The target was Protein aveugle from Thoracicalcarea.

Target sequence: MTRASAPPRLVYRWSVTDVQKWLRRHLSDYHSLYSEHFLQHDIAGAALVRLSRPQLQNMGIADPKHREDIYREIAKLRLKSDLLEIRNVYTNVKGDAVLV

Starting antibody Fv, numbered sequentially along each chain: VH: QVQLQQSDAELVKPGASVKISCKASGYNFTSIRMHWAKQKPEQGLEWIGYIAPKSGDTKYNEKFKGKATLTADKSSSTAYMQLNSLTSEDSAVYFCKRGTFGHWGQGTTLTVSS VL: DIQMTQSPASLSVSVGETVTITCRASENINDDLAWYQQKQGKSPQLLVYAADFLADGVPSRFSGSGSGTQYSLKINSLQSEDFGSYYCQHFYDDPYTFGGGTRLEIK

Backbone model:
């Protein structure tokens, strides 16, 4: 039986490794500066999407410009994740006729 | 710095229980899972499990279910591993480790006399 | 359980040589792998995380590589302080198993 391709992975299911790969790919200007900060706080996807500006500062990201840049990328990721979740619920309602 | 200070070496008799401690400092103890590992010279390293100190939720390697019990005391920032019904096979060095890729404790040597 | 097959089990080399240690996972672990160095009587120390990220403070002569089921740790221009034991560990799915280790000795 041939397996179909997997659906896009939701960020809240990301491992610490997935977060590190995302940092390198999407925040490349800061990856050498801050990937260790995320590592040392064991940030996986569920934690990533809930990070606040004060939490970024507490993690040791002292430059407010850098915190804003990072927060903005996290916010984009959170929005994308929320849209995928809404789409999945809508699809399930159409297919299963269960929830609205 | 982050520091994980483990309790002193233990010499115990077969059939007894022991409780190894891991005191954390330099970070928010409740925000990160604490992992435990066993090392025997001839058998290498084995993952025992973790505890999430905030909720108390645990995950165990099936091999260690019934042998190890993981707990955490938030007020003292200390994680514990209790080992029950000790045999010579439990003689090893035991490590705590902060999170997935984090710091290791210094290790606690357990010797079960037989 | 995901099995980690590490090789070689031991290696005798001279200072200045380049060495490569490998770990093969029994299934895809999606780069969710760490490499550790352990000196005799000490705790393991992180060298590489997420397959190819170098941990803070680790000399650049160390590097990790690989993907899927095949991963390697490379040590360029070996130094005397690099002798000891090396382990890989995956974190893809529990139990988070270790490789069998590699003992690196001075020739």
């Amino acid at each position: 039986m041939t397996r179909a391709s997997a659906p896009p992975r939701l960020v809240y299911r990301w491992s610490v490794t997935d977060v590190q790969k995302w940092l390198r790919r999407h925040l490349s200007d800061y990856h050498s500066l801050y990937s260790e900060h995320f590592l040392q706080h064991d940030i996986a996807g569920a934690a990533l999407v809930r990070l606040s500006r004060p939490q970024l500062q507490n993690m040791g990201i002292a430059d407010p410009k850098h915190r804003e840049d990072i927060y903005r990328e996290i916010a984009k990721l959170r929005l994308k994740s929320d849209l995928l979740e809404i789409r999945n619920v809508y699809t399930n309602v159409k297919g299963d006729a269960v929830l609205v | 710095q982050v520091q994980l200070q483990q309790s002193d070496a233990e010499l115990v008799k077969p059939g007894a229980s022991v409780k190894i401690s891991c005191k954390a400092s330099g970070y928010n103890f409740t925000s990160i899972r604490m992992h435990w590992a066993k090392q025997k010279p001839e058998q290498g390293l084995e993952w025992i499990g973790y505890i999430a100190p905030k909720s108390g939720d645990t995950k165990y390697n099936e091999k260690f279910k019934g042998k190890a019990t993981l707990t955490a005391d938030k007020s003292s920032s200390t994680a514990y591993m209790q080992l029950n019904s000790l045999t010579s096979e439990d003689s090893a060095v035991y490590f705590c480790k902060r999170g997935t890729f984090g710091h290791w404790g210094q290790g606690t040597t357990l010797t079960v006399s037989s | 359980d995901i099995q980690m097959t590490q090789s070689p089990a031991s290696l005798s080399v001279s200072v200045g040589e380049t060495v490569t240690i490998t770990c093969r996972a029994s299934e895809n672990i999606n780069d969710d792998l760490a490499w550790y160095q352990q000196k005799q009587g000490k705790s393991p120390q992180l060298l590489v995380y997420a397959a190819d990220f170098l941990a803070d403070g680790v000399p650049s002569r160390f590097s990790g590589s690989g993907s899927g089921t095949q991963y390697s740790l490379k040590i360029n221009s070996l130094q005397s302080e690099d002798f000891g034991s090396y382990y890989c560990q995956h974190f893809y799915d529990d139990p988070y198993t270790f490789g069998g280790g590699t003992r690196l000795e001075i020739k």

All structures and binding outcomes described here were computed, and none was measured.

## Mutant 1: light-chain D32→E + Y49→G

In the starting design, the first template, light-chain D32 hydrogen-bonded to and rested against target T17, while framework residue Y49 lay against target Q20 and L39. Predicted affinity fell sharply, and the template was kept. The mutant could not be placed reliably on the target. Losing the ring probably removed useful packing, though the longer acid may also have fitted poorly.

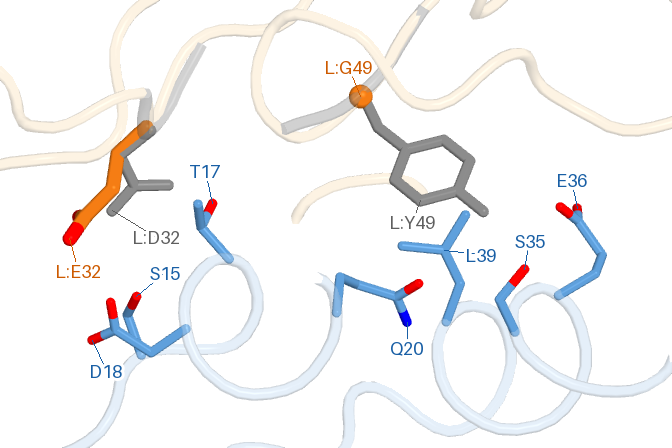
Light-chain D32→E + Y49→G overlaid on the template's pose, with old side chains in gray, new in orange, and target residues including T17, Q20 and L39 in blue. Here and below, any dashes link polar atoms that lie close in one sampled model; the description keeps to bonds found in a majority of the models.

## Mutant 2: light-chain F53→M

F53, in CDR-L2, sat against target Q20, K21 and R24. With methionine, predicted affinity rose, and this mutant became the template. M53 kept those neighbors and also reached target H31. A flexible side chain may follow this helical surface better than a rigid ring.

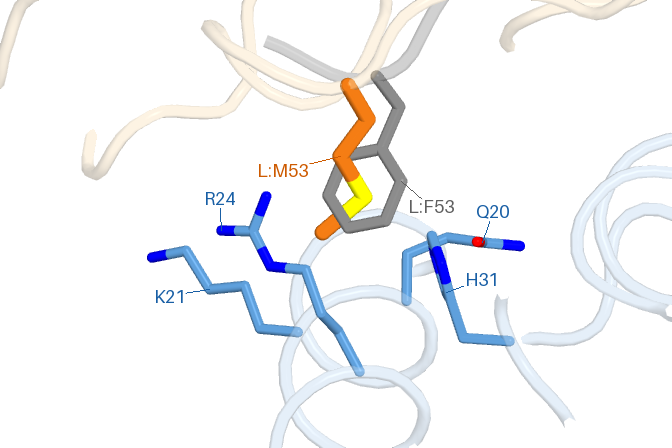
Light-chain F53→M beside target Q20, K21, R24 and H31.

## Mutant 3: light-chain D52→S

D52, also in CDR-L2, formed a salt bridge with target R24. Serine lowered predicted affinity, so aspartate stayed. The new residue only grazed R24, suggesting that a neutral hydroxyl could not replace the attraction between opposite charges.

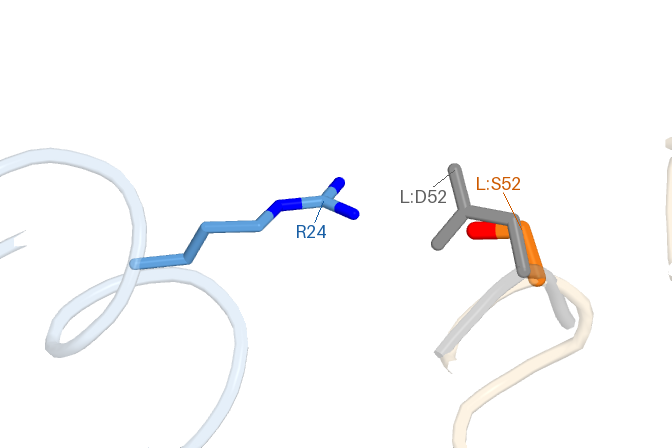
Light-chain D52→S beside target R24.

## Mutant 4: light-chain M53→S

The template's M53 touched target Q20, K21, R24 and H31. Serine brought a steep fall in predicted affinity and was discarded. No dependable binding arrangement emerged. Serine was probably too short and polar to cover the carbon-rich stems of those target side chains.

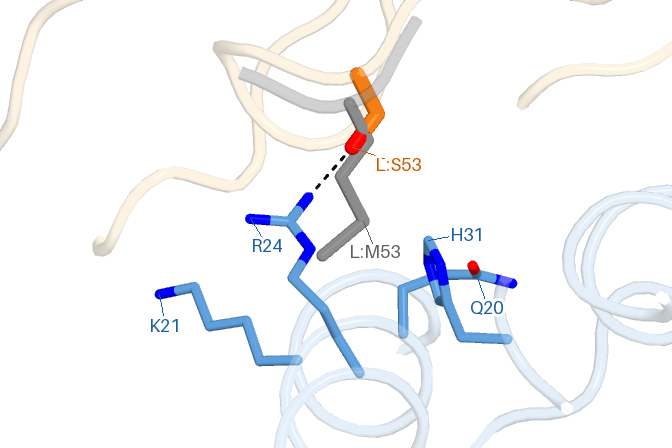
Light-chain M53→S with target Q20, K21, R24 and H31.

## Mutant 5: light-chain N30→D + M53→I

N30, in CDR-L1, brushed target R9, T17, D18 and K21, while M53 covered target Q20, K21, R24 and H31. Predicted affinity fell, and neither mutation was kept. D30 put a negative charge near target D18, and I53 held Q20 and H31 but lost K21 and R24. Repulsion, isoleucine's shorter reach or both could have been responsible.

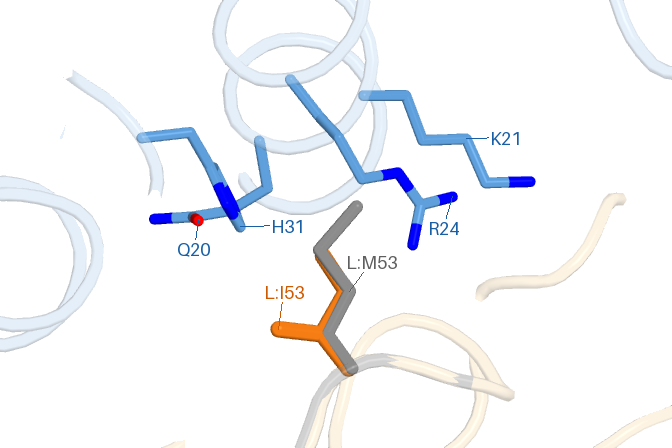
Light-chain M53→I with target Q20, K21, R24 and H31.

## Mutant 6: heavy-chain I32→F + light-chain N30→D

Heavy-chain I32, in CDR-H1, leaned on target H41 and D42, and light-chain N30 made only glancing contacts, including one with target D18. The pair cut predicted affinity severely and was dropped. The complex's geometry became uncertain. Because mutant 5 had still docked with D30, crowding by phenylalanine was a reasonable suspect, although it was not tested alone.

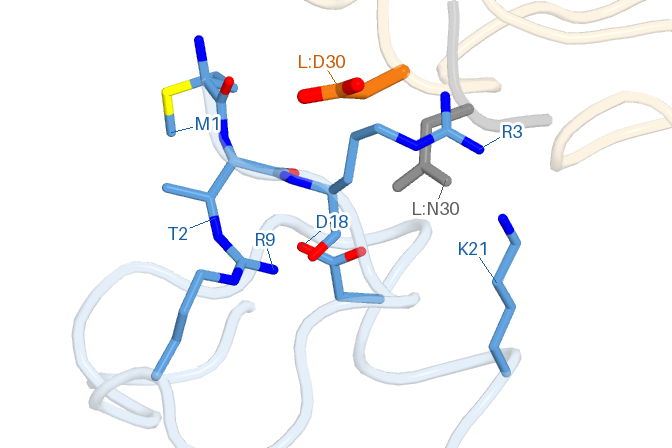
Light-chain N30→D with target residues including R9, D18 and K21.

## Mutant 7: light-chain D32→Q + A50→G

Both residues met target T17, D32 through a hydrogen bond and A50 through packing. Predicted affinity fell far below that of the template, which was retained. There was no trustworthy complex to inspect, but lengthening one side chain and removing the other may have spoiled the fit around T17.

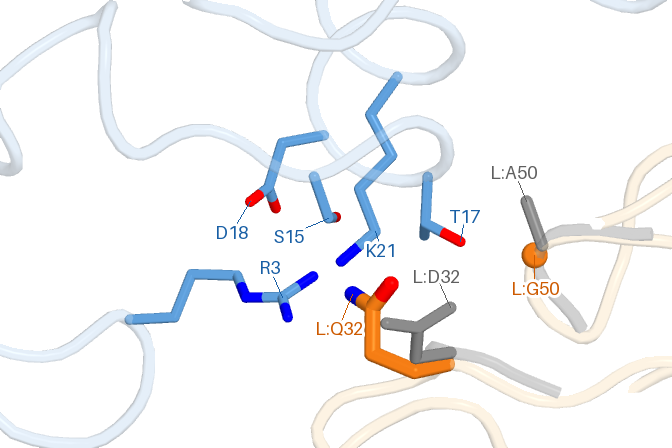
Light-chain D32→Q + A50→G overlaid on the template's pose near target S15, T17 and D18.

## Mutant 8: heavy-chain G99→L + light-chain Y92→H

Heavy-chain G99, in CDR-H3, skimmed target D42, whereas light-chain Y92, in CDR-L3, had no lasting target contact. A large fall in predicted affinity ruled out the pair. The antibody found no well-defined position. Leucine may have crowded the loop, though an indirect effect of histidine could not be excluded.

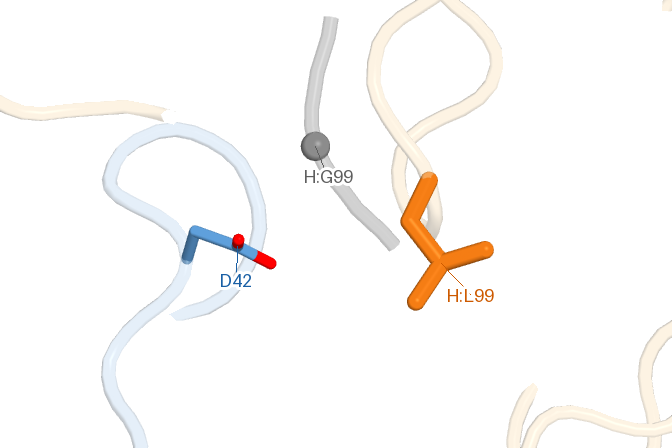
Heavy-chain G99→L overlaid on the template's pose beside target D42.

## Mutant 9: heavy-chain F101→I + light-chain N30→Q

Heavy-chain F101 laid its ring against target V16 and L39, while light-chain N30 lightly touched target R9, T17, D18 and K21. Predicted affinity dropped steeply, leaving the template in place. The binding mode was unresolved. Isoleucine is hydrophobic but may lack the breadth to span V16 and L39, and glutamine may have added its own cost.

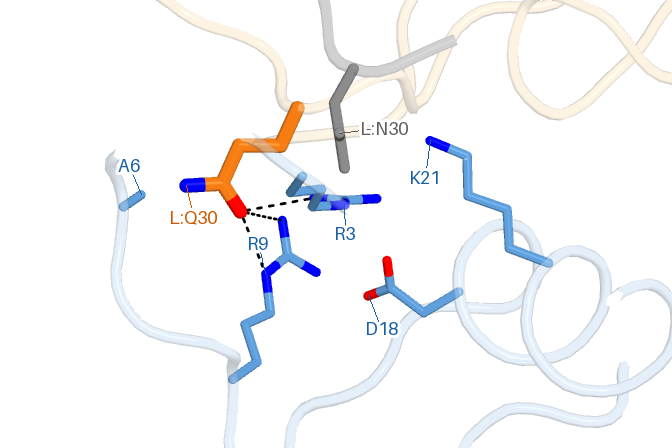
Light-chain N30→Q with target residues including R9, D18 and K21.

## Mutant 10: heavy-chain G99→R

G99, with its faint contact to target D42, was now changed alone. Arginine sent predicted affinity far down and was rejected. No reliable complex was modelled. Together with the leucine result, this suggested that the loop needed glycine's small size or backbone freedom.

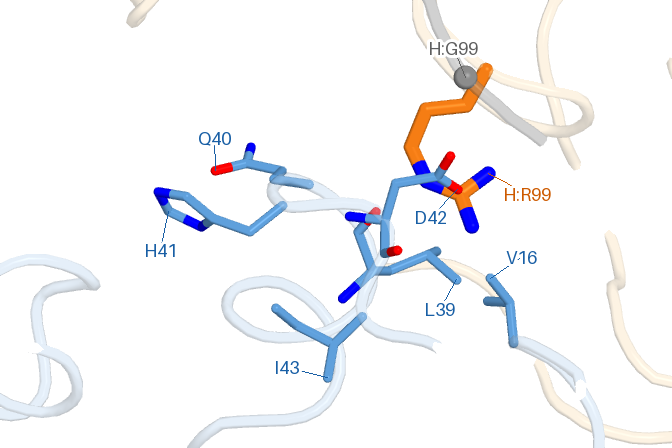
Heavy-chain G99→R overlaid on the template's pose near target V16 and L39 through I43.

## Mutant 11: light-chain D56→N

D56, in CDR-L2, lay against target E36 and hydrogen-bonded to it through the backbone. Predicted affinity rose, making this the new template. N56 still touched E36, although the hydrogen bond was absent from this model. The likely benefit was relief of repulsion between neighboring acids, with little change in shape.

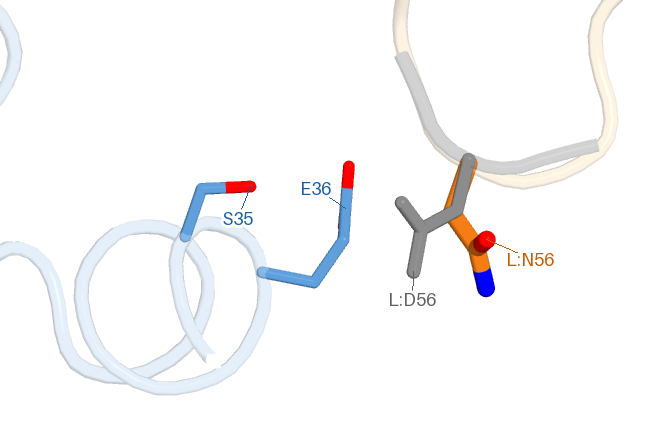
Light-chain D56→N beside target S35 and E36.

## Mutant 12: heavy-chain T100→R

T100, in CDR-H3, touched target V16 and hydrogen-bonded to target D42 through both backbone and side chain. Predicted affinity fell heavily, so threonine stayed. Arginine contacted V16 and D42 but lost the hydrogen bonds and formed no salt bridge. Elsewhere, light-chain D31 gained packing against target K21, and light-chain D32 lost its packing against target T17. Hydrogen-bond geometry apparently mattered more here than an opposite charge.

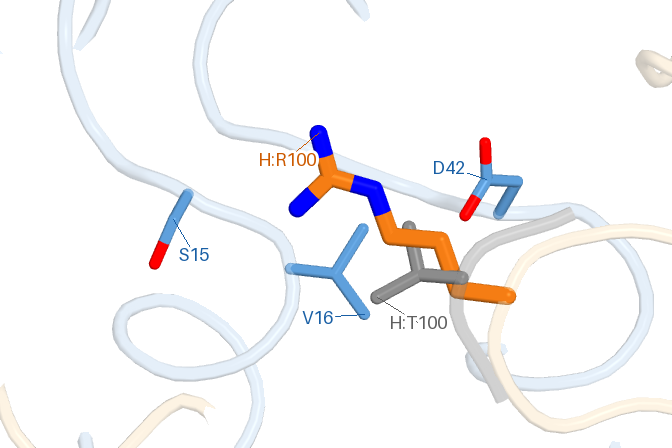
Heavy-chain T100→R with target S15, V16 and D42.

## Mutant 13: heavy-chain F101→Y + light-chain F91→L

Heavy-chain F101 covered target V16 and L39, while light-chain F91, in CDR-L3, made no consistent target contact. The combination raised predicted affinity, and both mutations entered the template. Y101 preserved the packing and added a hydrogen bond to target T17, and light-chain D32 gained one to target S15. L91 still had no regular target partner. Tyrosine's hydroxyl offered a plausible explanation, but leucine may have helped by letting nearby loops adjust.

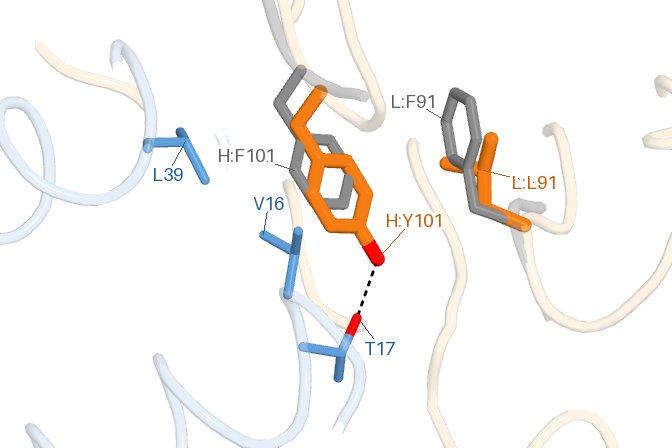
Heavy-chain F101→Y + light-chain F91→L with target V16, T17 and L39.

## Mutant 14: heavy-chain R98→K + light-chain A50→T

Heavy-chain R98 lay along target Q40 and hydrogen-bonded to its backbone, and light-chain A50 touched target T17. Predicted affinity fell a long way, and the pair was set aside.

K98 hydrogen-bonded to Q40's backbone and side chain, T50 touched target T17 and Q20, and light-chain N30 gained hydrogen bonds to target K21. However, light-chain Y49 lost a hydrogen bond to Q20, and light-chain M53 lost its packing against Q20 and K21. Threonine may have displaced these neighbors, although lysine's share of the loss was unknown.

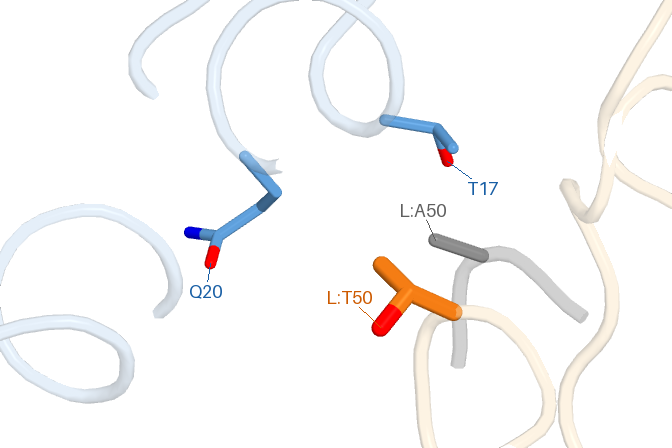
Light-chain A50→T beside target T17 and Q20.

## Mutant 15: heavy-chain Y101→K

Y101 rested on target V16 and L39 and hydrogen-bonded to target T17. With lysine, predicted affinity plunged, so tyrosine was retained. No convincing placement was found. The mutation probably failed because it replaced a broad ring with a narrow, charged side chain over a hydrophobic patch.

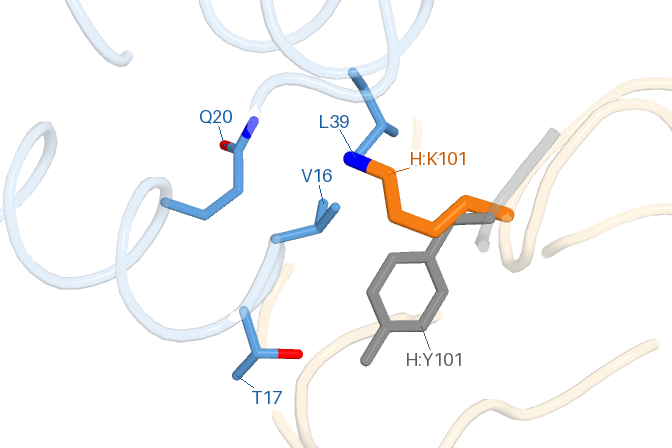
Heavy-chain Y101→K overlaid on the template's pose near target V16, T17, Q20 and L39.

## Mutant 16: light-chain D32→N + A55→K

D32 hydrogen-bonded to target S15 and T17 and sat against T17, while A55, in CDR-L2, had no persistent target contact. Predicted affinity rose, and both mutations were carried forward. N32 preserved aspartate's contacts and K55 formed a salt bridge with target E36, although light-chain Y49 lost its hydrogen bond to target Q20. The new charge pair was a likely contributor, but neither mutation was tested separately.

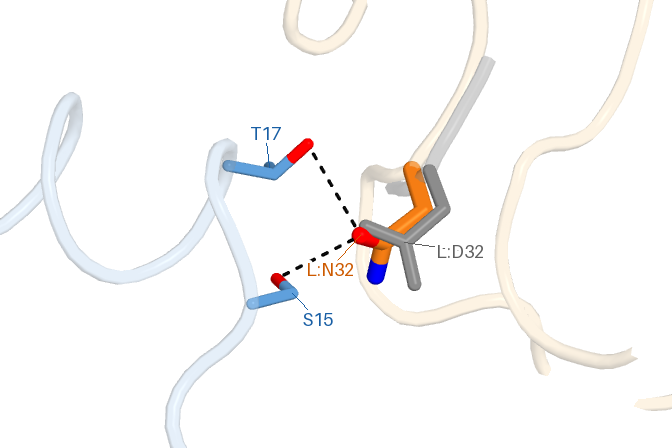
Light-chain D32→N beside target S15 and T17.

## The resulting design

Mutant 16 was the best design overall, with predicted affinity far above the start. It carried heavy-chain F101→Y and light-chain D32→N + F53→M + A55→K + D56→N + F91→L.

Final sequence: VH: QVQLQQSDAELVKPGASVKISCKASGYNFTSIRMHWAKQKPEQGLEWIGYIAPKSGDTKYNEKFKGKATLTADKSSSTAYMQLNSLTSEDSAVYFCKRGTYGHWGQGTTLTVSS VL: DIQMTQSPASLSVSVGETVTITCRASENINDNLAWYQQKQGKSPQLLVYAADMLKNGVPSRFSGSGSGTQYSLKINSLQSEDFGSYYCQHLYDDPYTFGGGTRLEIK

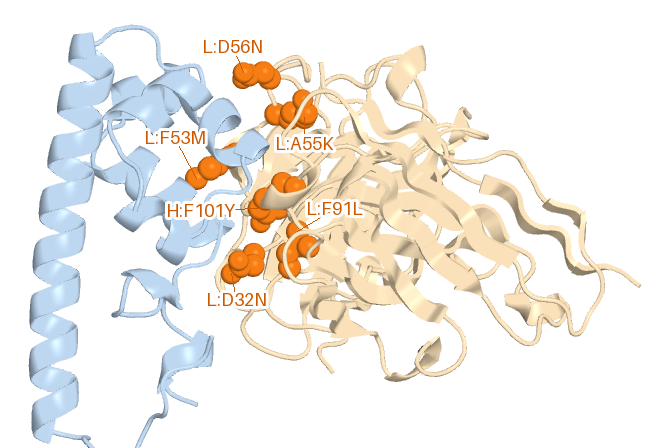
The final complex, with the target in pale blue, the binder in pale orange and side chains that differ from the start as orange spheres.

## What this target wants

On the heavy chain, the predictions favored an aromatic residue at 101 over target V16 and L39, with tyrosine also reaching T17. They favored threonine at 100 for hydrogen bonds to target D42, and glycine at 99. Heavy-chain R98 and I32 covered target Q40 through D42, though their replacements were tested only in pairs.

On the light chain, they favored long, flexible methionine at 53 and an acid at 52 facing target R24. Near target E36, neutral asparagine beat aspartate at 56, and the best design added lysine at 55. It also kept aromatic Y49, small A50 and a short polar residue at 32 beside target S15 and T17.

The predictions argued against arginine at heavy-chain 99 or 100, lysine at heavy-chain 101, and serine at light-chain 52 or 53. With less certainty, they discouraged an acid at light-chain 30 near target D18 and larger side chains at light-chain 32 or 50. Every rise in predicted affinity came from a mutant that preserved the packing at its changed positions while refining reach, hydrogen bonding or charge.